# Designing a nanobody against a RelE/ParE family toxin

The target is a type II toxin-antitoxin system toxin of the RelE/ParE family, from *Sphingomonas*, possibly a single domain of it. The modelled site spanned a helix, neighboring strands and their loops.

Target sequence: MALIWTEGAIADLEHIRRYLGAIGRGAETRLAWAAIDTARRLDAYADHPAGCHDVALLRPFVLRVHGAGPTGFVLSVRQRGGAIR

Starting nanobody: DVQLVESGGGLVQPGGSLRLSCAASGRTVGFYSMGWFRQAPGKAREFVVAIEPLASPPDAVSLEGRFTISRDNAKNTVYLQINSLRPEDTAVYYCASTDDYDGDLLREPDVWDYWGQGTLVTVSS

This is the structural model for those sequences.
């Protein structure tokens, strides 16, 4: 599945990156690798459901993905129980 | 709500095998890290095996080769196969889930947010 990041998901990722950067200790770098690795795994995963689902990323954050044929849209990067604002 | 319910524990003979089950609800087991821990009386909870989100079972991280994790996506269930059972394997076994993807961190109990109630495995001496 090729992933396309929506503008909203990119904004979420940037907000989370800034938040993690304030904490320090390389957490924003870990977020970047998590996003890259998760995208690669989604491409290879055999049991993709159609439609909208959440996928683990970097605790406590998850990706919300909408599958549409050969393309997946990353709709948001969110924390359990709510979106990052 | 995420719920994890273990089953399959019991009394077994040394050298035997046992398969534990973890029925999950509230999340799809393939999209989250799933793992097994165990706790013997008087000891800290110990990592046994985990599988990262979107990973195949051969890519699982384990304490040692006697422990194998697998998934059944149709039943939304995770299994722990324990082979060559020894008396020191006697413990309560716990299923767990986390939003973290990174196998190096999965050995730490503090990373895991959701836990089952545990199932007791007793290996006779």
């Amino acid at each position: 599945m090729a992933l396309i990041w929506t503008e909203g998901a990119i904004a979420d990722l940037e907000h989370i990156r800034r938040y993690l950067g304030a904490i320090g200790r390389g957490a924003e770098t870990r977020l970047a690798w998590a996003a890259i690795d998760t995208a690669r795994r989604l491409d290879a995963y055999a049991d993709h459901p159609a439609g909208c689902h959440d996928v683990a990323l970097l605790r406590p954050f998850v990706l919300r993905v909408h599958g549409a044929g050969p393309t997946g849209f990353v709709l948001s990067v969110r924390q359990r129980g709510g979106a990052i604002r | 709500d995420v719920q994890l319910v273990e089953s399959g524990g019991g009394l077994v003979q040394p050298g035997g095998s046992l398969r534990l089950s973890c029925a999950a609800s509230g999340r799809t087991v393939g999209f989250y890290s799933m793992g097994w821990f165990r706790q013997a009386p008087g000891k800290a909870r110990e990592f046994v095996v985990a599988i990262e989100p979107l990973a195949s079972p051969p890519d699982a991280v384990s304490l040692e080769g006697r422990f194998t994790i697998s998934r059944d996506n149709a039943k939304n269930t995770v299994y722990l196969q324990i082979n060559s059972l020894r008396p020191e394997d006697t413990a309560v076994y716990y299923c767990a889930s986390t939003d973290d993807y990174d196998g190096d961190l999965l050995r730490e109990p503090d990373v895991w947010d959701y836990w089952g109630q545990g199932t007791l495995v007793t290996v006779s001496s």

Numbering is sequential along each chain rather than following an antibody scheme, and all mutations are in the nanobody. Nothing was measured in the lab: structures and outcomes alike were computed. Each candidate was built on the current lead, initially the starting nanobody, and compared with it.

## Candidate 1: L54D

Leu54 in CDR2 packed against the target's Arg41, Leu42 and Tyr45. Under L54D, predicted binding was far worse. No reliable pose emerged, probably because a short, charged side chain suits this largely nonpolar patch poorly.

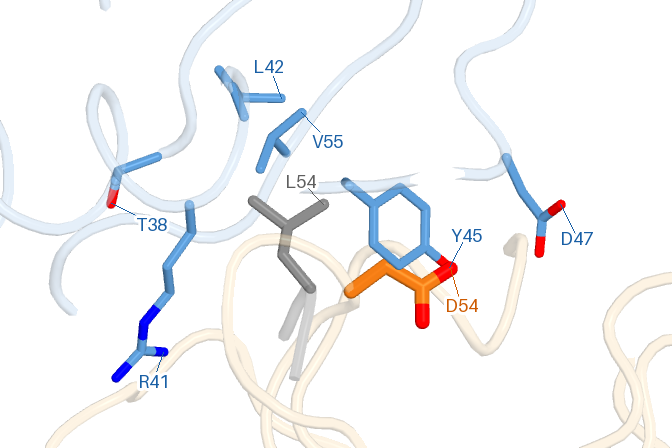
L54D overlaid on the earlier pose, with the old side chain gray, the new one orange, and target residues including Arg41, Leu42 and Tyr45 blue. Each close-up shows one of several predicted models, with close polar atoms joined by dashes; the text goes by what most predictions agree on, which may be fewer bonds.

## Candidate 2: D99K/Y114T

In CDR3, Asp99 formed a salt bridge with target Arg80, and Tyr114 hydrogen-bonded to the same arginine. Following D99K/Y114T, the modelled complex was far less stable. Its pose was uncertain; charge repulsion and the lost aromatic ring could both have contributed.

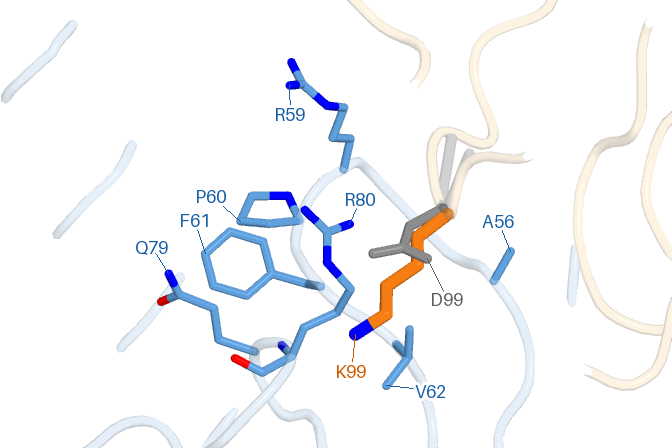
D99K overlaid on the earlier pose, near target Arg59, Val62 and Arg80.

## Candidate 3: D100Y/L105G

Asp100 lay against target Leu58 and Arg59, hydrogen-bonding to the latter's backbone, while Leu105 made no lasting contact. This variant was predicted to be a far worse binder than the current lead. It had no dependable pose, and the two CDR3 mutations could not be separated.

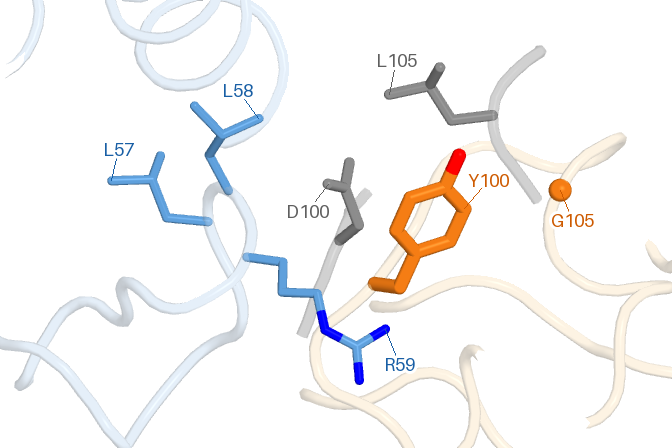
D100Y/L105G with target Leu57, Leu58 and Arg59.

## Candidate 4: D99N

Besides its salt bridge, Asp99 touched target Arg59 and Val62 and paired backbones with Leu57. Under D99N, computed binding was far worse, with no convincing pose. Asparagine is similar in size but neutral, so the starting design may have relied on this charge.

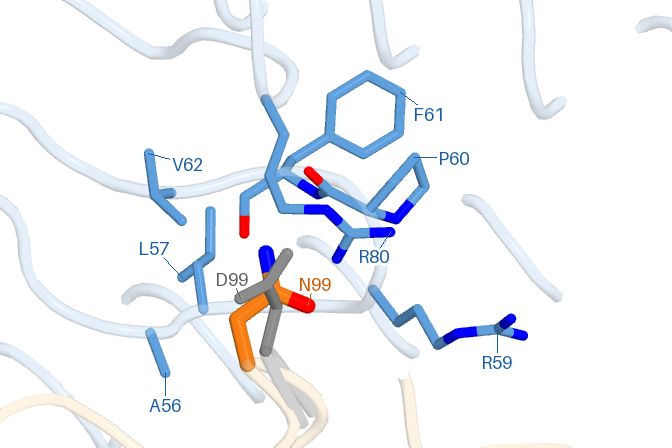
D99N overlaid on the earlier pose, near target Leu57, Arg59 and Arg80.

## Candidate 5: D99R

Arginine replaced Asp99 where it sat between target Arg59 and Arg80. The complex was predicted to be far less stable and could not be placed with confidence. A long, positive side chain was probably both crowded and repelled there.

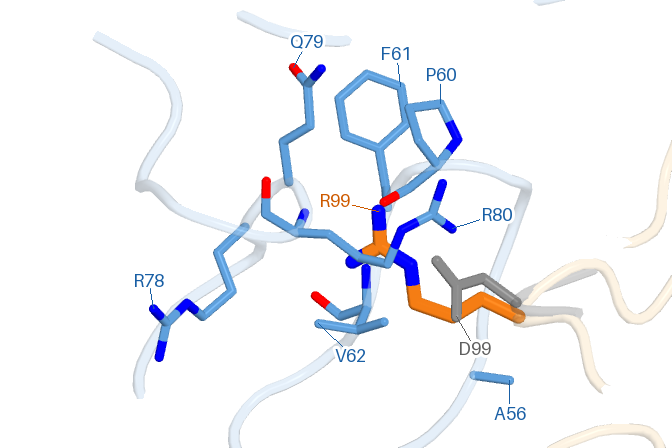
D99R overlaid on the earlier pose, near target Val62, Arg78 and Arg80.

## Candidate 6: V111D

Val111 in CDR3 hydrogen-bonded to target Arg59 through its backbone. The V111D variant was a far better predicted binder and became the current lead.

Asp111 kept that bond without forming a salt bridge. Elsewhere, the nanobody's Asp110 gained a backbone bond to target Arg59, Tyr101 packed against target Leu57, and framework Asn73 bonded to target Tyr45. Extra negative charge near the arginine may have settled the loop.

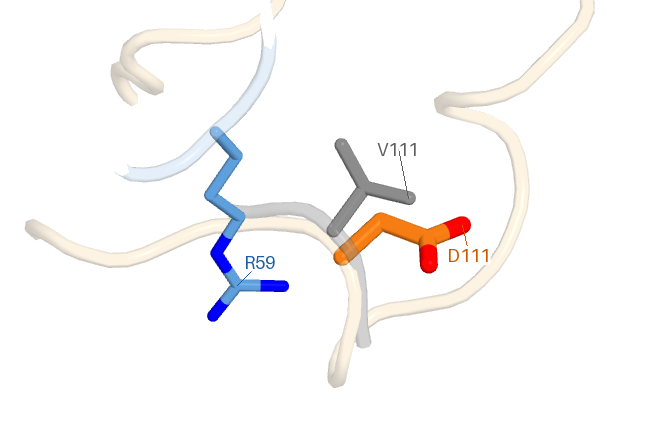
V111D beside target Arg59.

## Candidate 7: F31Y/D99S

Phe31 in CDR1 rested on target Tyr45, Pro49, His53 and Val55, while Asp99 bridged to target Arg80. Under F31Y/D99S, predicted binding was essentially unaffected, and the current lead stayed.

Tyr31 gained a hydrogen bond to target His48 but left Tyr45. Ser99 lost the salt bridge yet kept its backbone pairing with target Leu57. Gains and losses may have cancelled, but the charge at 99 was evidently dispensable in this setting.

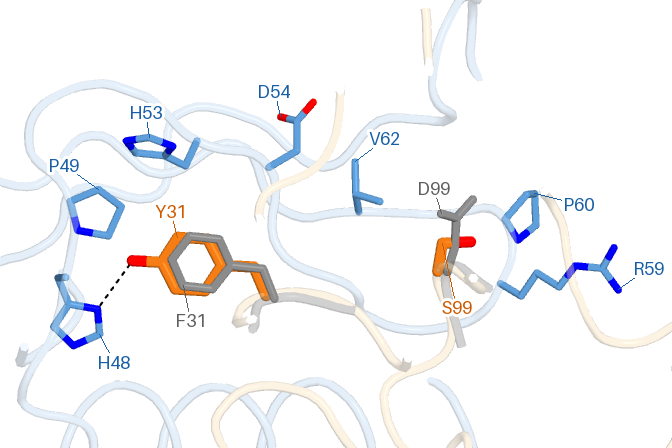
F31Y/D99S with target His48, Pro49, His53 and Arg59.

## Candidate 8: D111Y

Asp111 held target Arg59 through its backbone. Following D111Y, the modelled complex was far less stable, without a trustworthy pose. A backbone contact alone does not explain this; lost charge or added bulk might.

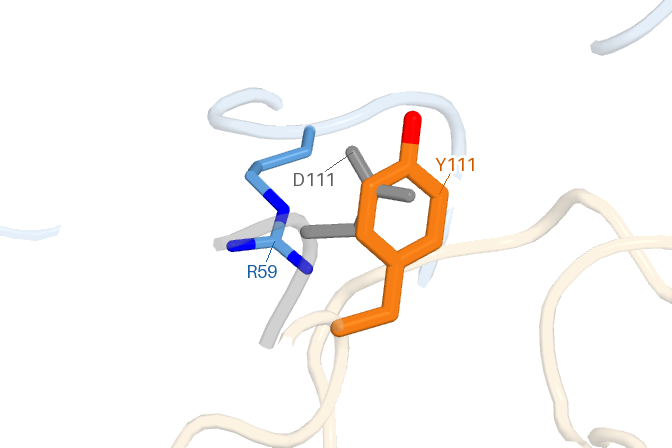
D111Y beside target Arg59.

## Candidate 9: D100Y

In the current lead, Asp100 leaned on target Leu58. The D100Y variant was expected to bind far worse, and its pose was unresolved. Tyrosine here was thus harmful even without L105G, perhaps because its ring disturbed the loop.

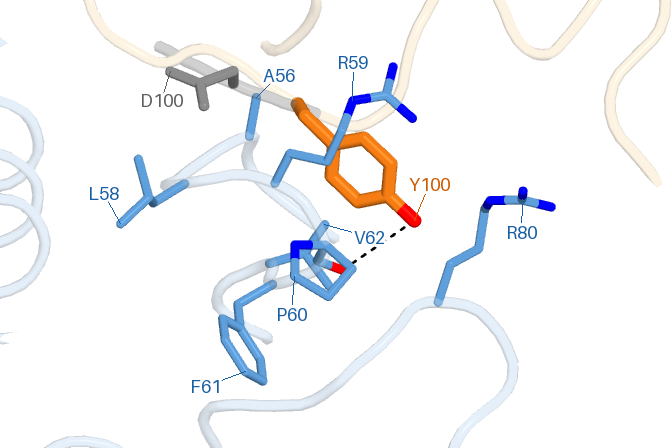
D100Y near target Leu58, Arg59 and Pro60.

## Candidate 10: G30I/P53T/D99S/D110Y

Gly30 had no regular partner, and Pro53 touched target Ala56. Asp99 bridged to target Arg80, and Asp110's backbone bonded to target Arg59. Under these mutations, predicted binding was better, and all four entered the current lead.

Ile30 packed on target Tyr45, and Thr53 hydrogen-bonded to target Arg41. Ser99 paired backbones with target Leu57 and Arg59, while Tyr110 kept its predecessor's bond. The new contacts plausibly outweighed the salt bridges lost from Asp99 and Glu52, though no single mutation can be credited.

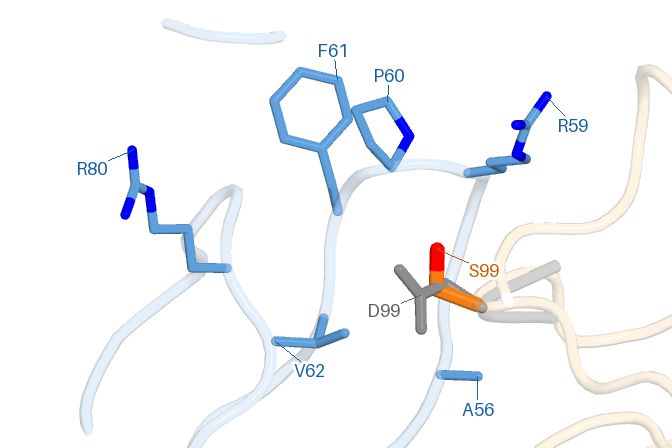
D99S near target Arg59, Val62 and Arg80.

## Candidate 11: F31Y/A55S

Phe31 now packed on target Pro49, His53 and Val55, whereas Ala55 in CDR2 had no stable contact. Following F31Y/A55S, the computed complex was more stable, making this the current lead.

Tyr31 kept that packing, reached target Leu42 and hydrogen-bonded to His48, while Ser55 only grazed target Tyr45. The nanobody's Thr28 bonded to target His53, and Glu52 regained its salt bridge with target Arg41. Tyrosine's hydroxyl offers a plausible explanation, but its effect was not isolated.

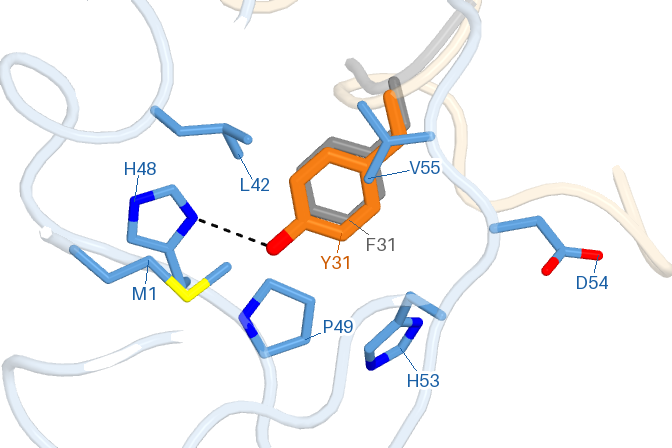
F31Y among target Leu42, His48, Pro49, His53 and Val55.

## Candidate 12: Y31W/T98S

Tyr31 combined ring packing with its bond to target His48, while Thr98 only brushed target Ala56 and Arg59. This variant was a far worse predicted binder than the current lead.

Trp31 packed more widely but lost the His48 bond, and Ser98 remained marginal. The nanobody's Thr28, Asn73 and Ser99 each lost hydrogen bonding too, suggesting that the larger ring may have shifted the fit.

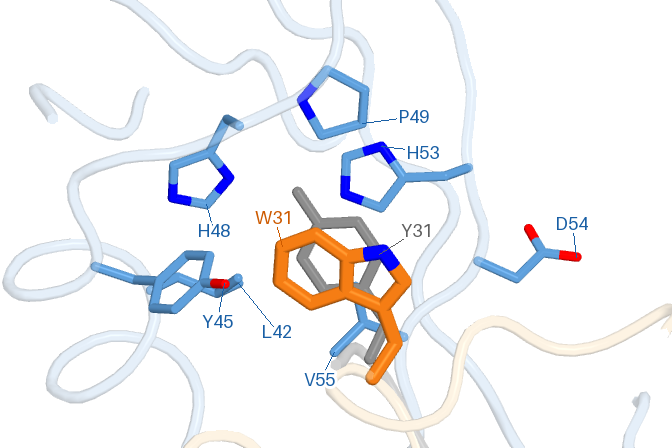
Y31W among target Tyr45, His48, Pro49 and His53.

## Candidate 13: D100Y

By now Asp100 only skimmed the target from Ala56 to Arg59. Under D100Y, modelled binding was far worse.

Tyr100 packed on target Arg59, but its neighbors Ser99 and Tyr101 lost backbone bonds to target Leu57 and Arg41, respectively. Aspartate probably supported the loop's shape, which shows how a residue with little contact can still matter.

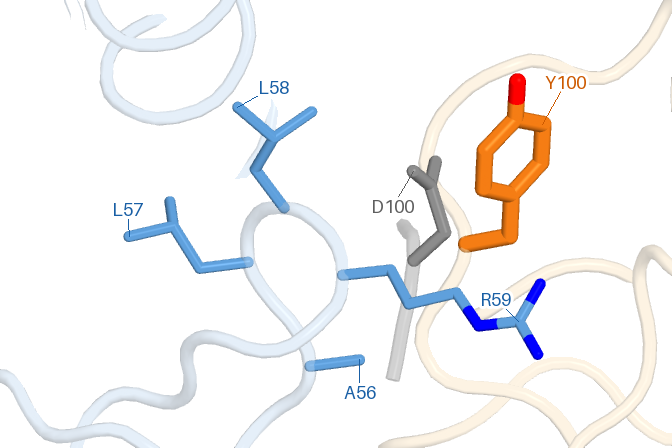
D100Y beside the target stretch from Ala56 to Arg59.

## Candidate 14: I30A/S99T/D100T/Y101F

Ile30 touched target Tyr45, Ser99 paired with the target backbone, and Asp100 made little contact. Tyr101 packed against the target helix and hydrogen-bonded to its Asp37. Following these mutations, the predicted complex was far less stable.

Ala30 still reached target Tyr45 and Thr100 stayed peripheral, but Thr99 lost the backbone pairing. Phe101, lacking a hydroxyl, lost the Asp37 bond and shifted toward target Trp33. Together these changes probably loosened CDR3.

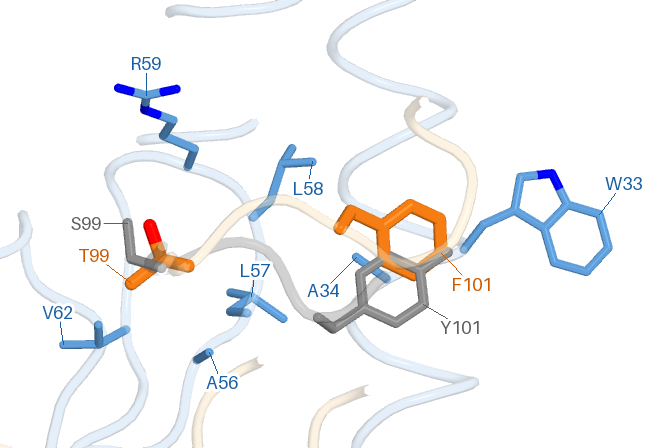
Y101F/S99T near target Trp33, Ala34, Leu57 and Arg59.

## Candidate 15: L54N/Y101R/Y110L/D111Q

Leu54 covered target Arg41, Leu42 and Tyr45, Tyr101 bonded to target Asp37, and Tyr110 and Asp111 held target Arg59 through their backbones. The variant was predicted to bind far worse than the current lead.

Leu110 and Gln111 kept those backbone bonds, but Asn54 touched only target Arg41. Arg101 formed a salt bridge with target Asp37 while also sitting near the positive Arg41. Repulsion, reduced packing and the lost charge at 111 could all have contributed.

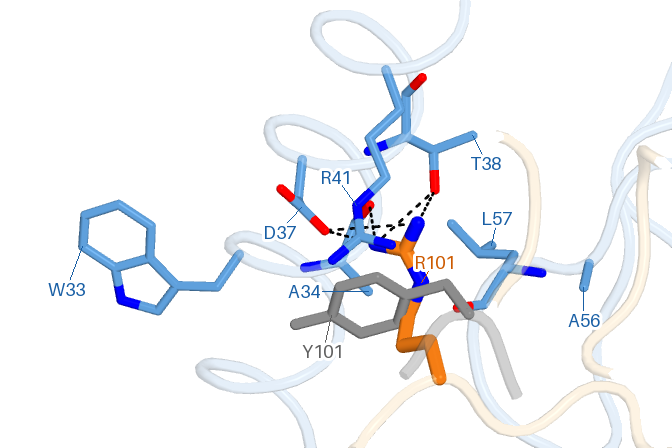
Y101R among target Ala34, Asp37, Thr38 and Arg41.

## Candidate 16: Y31H/S99M/D113E/Y114V

Tyr31 bonded to target His48, Ser99 paired with the target backbone, Asp113 formed a salt bridge with target Arg59, and Tyr114 no longer made consistent contact. Under these mutations, computed binding was far worse. With no credible pose, the cause remained unclear, although several contact positions had changed at once.

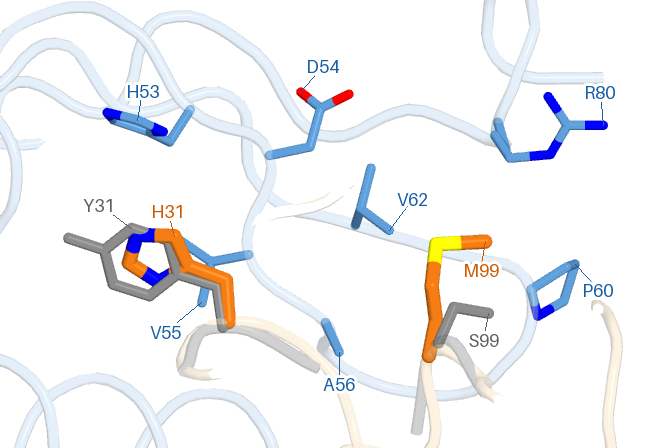
Y31H/S99M overlaid on the earlier pose, near target His53, Val55 and Val62.

## Candidate 17: T28Q/Y32F/E52D/T98Y

Thr28 bonded to target His53, Tyr32 packed on target Asp54 and Ala56, Glu52 bridged to target Arg41, and Thr98 was peripheral. Following these mutations, the modelled complex was far less stable, and its pose was indeterminate. Altered reach at 28 and 52 or bulk at 98 might have been responsible.

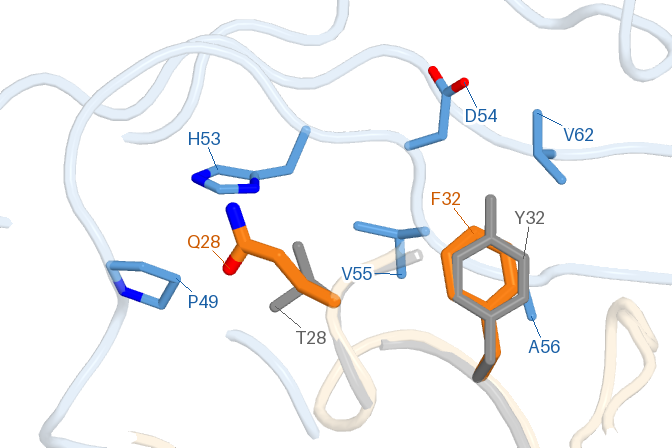
Y32F/T28Q overlaid on the earlier pose, near target His53, Asp54 and Ala56.

## The resulting design

Candidate 11 was the best overall, carrying G30I/F31Y/P53T/A55S/D99S/D110Y/V111D. It had a confidently modelled interface and far better predicted binding than the starting nanobody.

Final sequence: DVQLVESGGGLVQPGGSLRLSCAASGRTVIYYSMGWFRQAPGKAREFVVAIETLSSPPDAVSLEGRFTISRDNAKNTVYLQINSLRPEDTAVYYCASTSDYDGDLLREPYDWDYWGQGTLVTVSS

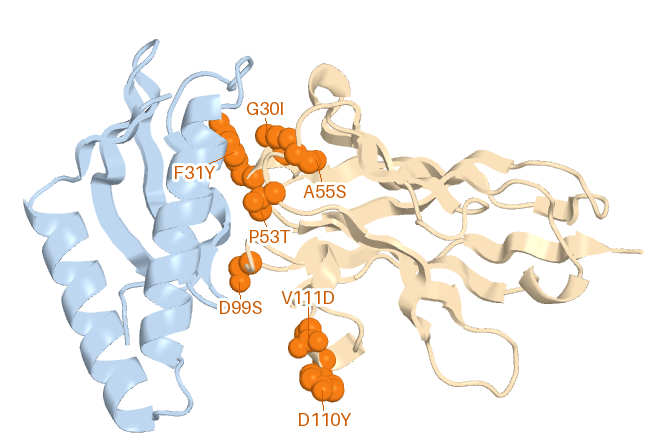
The final complex, with the target pale blue, the nanobody pale orange, and side chains that differ from the start as orange spheres.

## What this target wants from a binder

In CDR1 and CDR2, the predictions favored nonpolar packing edged with hydrogen bonds. Tyr31 fitted among target Leu42, Pro49, His53 and Val55 while bonding to His48. Ile30 and Leu54 covered target Tyr45, and the acidic Glu52 and polar Thr53 engaged target Arg41.

In CDR3, they favored a small residue at 99 that preserved backbone pairing with target Leu57, and tyrosine at 101 to reach target Asp37. Aspartates at 100, 111 and 113 lay near target Arg59, with V111D the only mutation shown to improve predicted binding on its own.

The predictions argued against aspartate at 54, arginine at 99, and tyrosine at 100 or 111. Asparagine at 99 also fared badly in the starting design. Tryptophan at 31 and replacements for Tyr101 looked unfavorable too, but were tried only in combination. Extra packing or a new salt bridge was no guarantee of improvement when the surrounding hydrogen bonds were lost.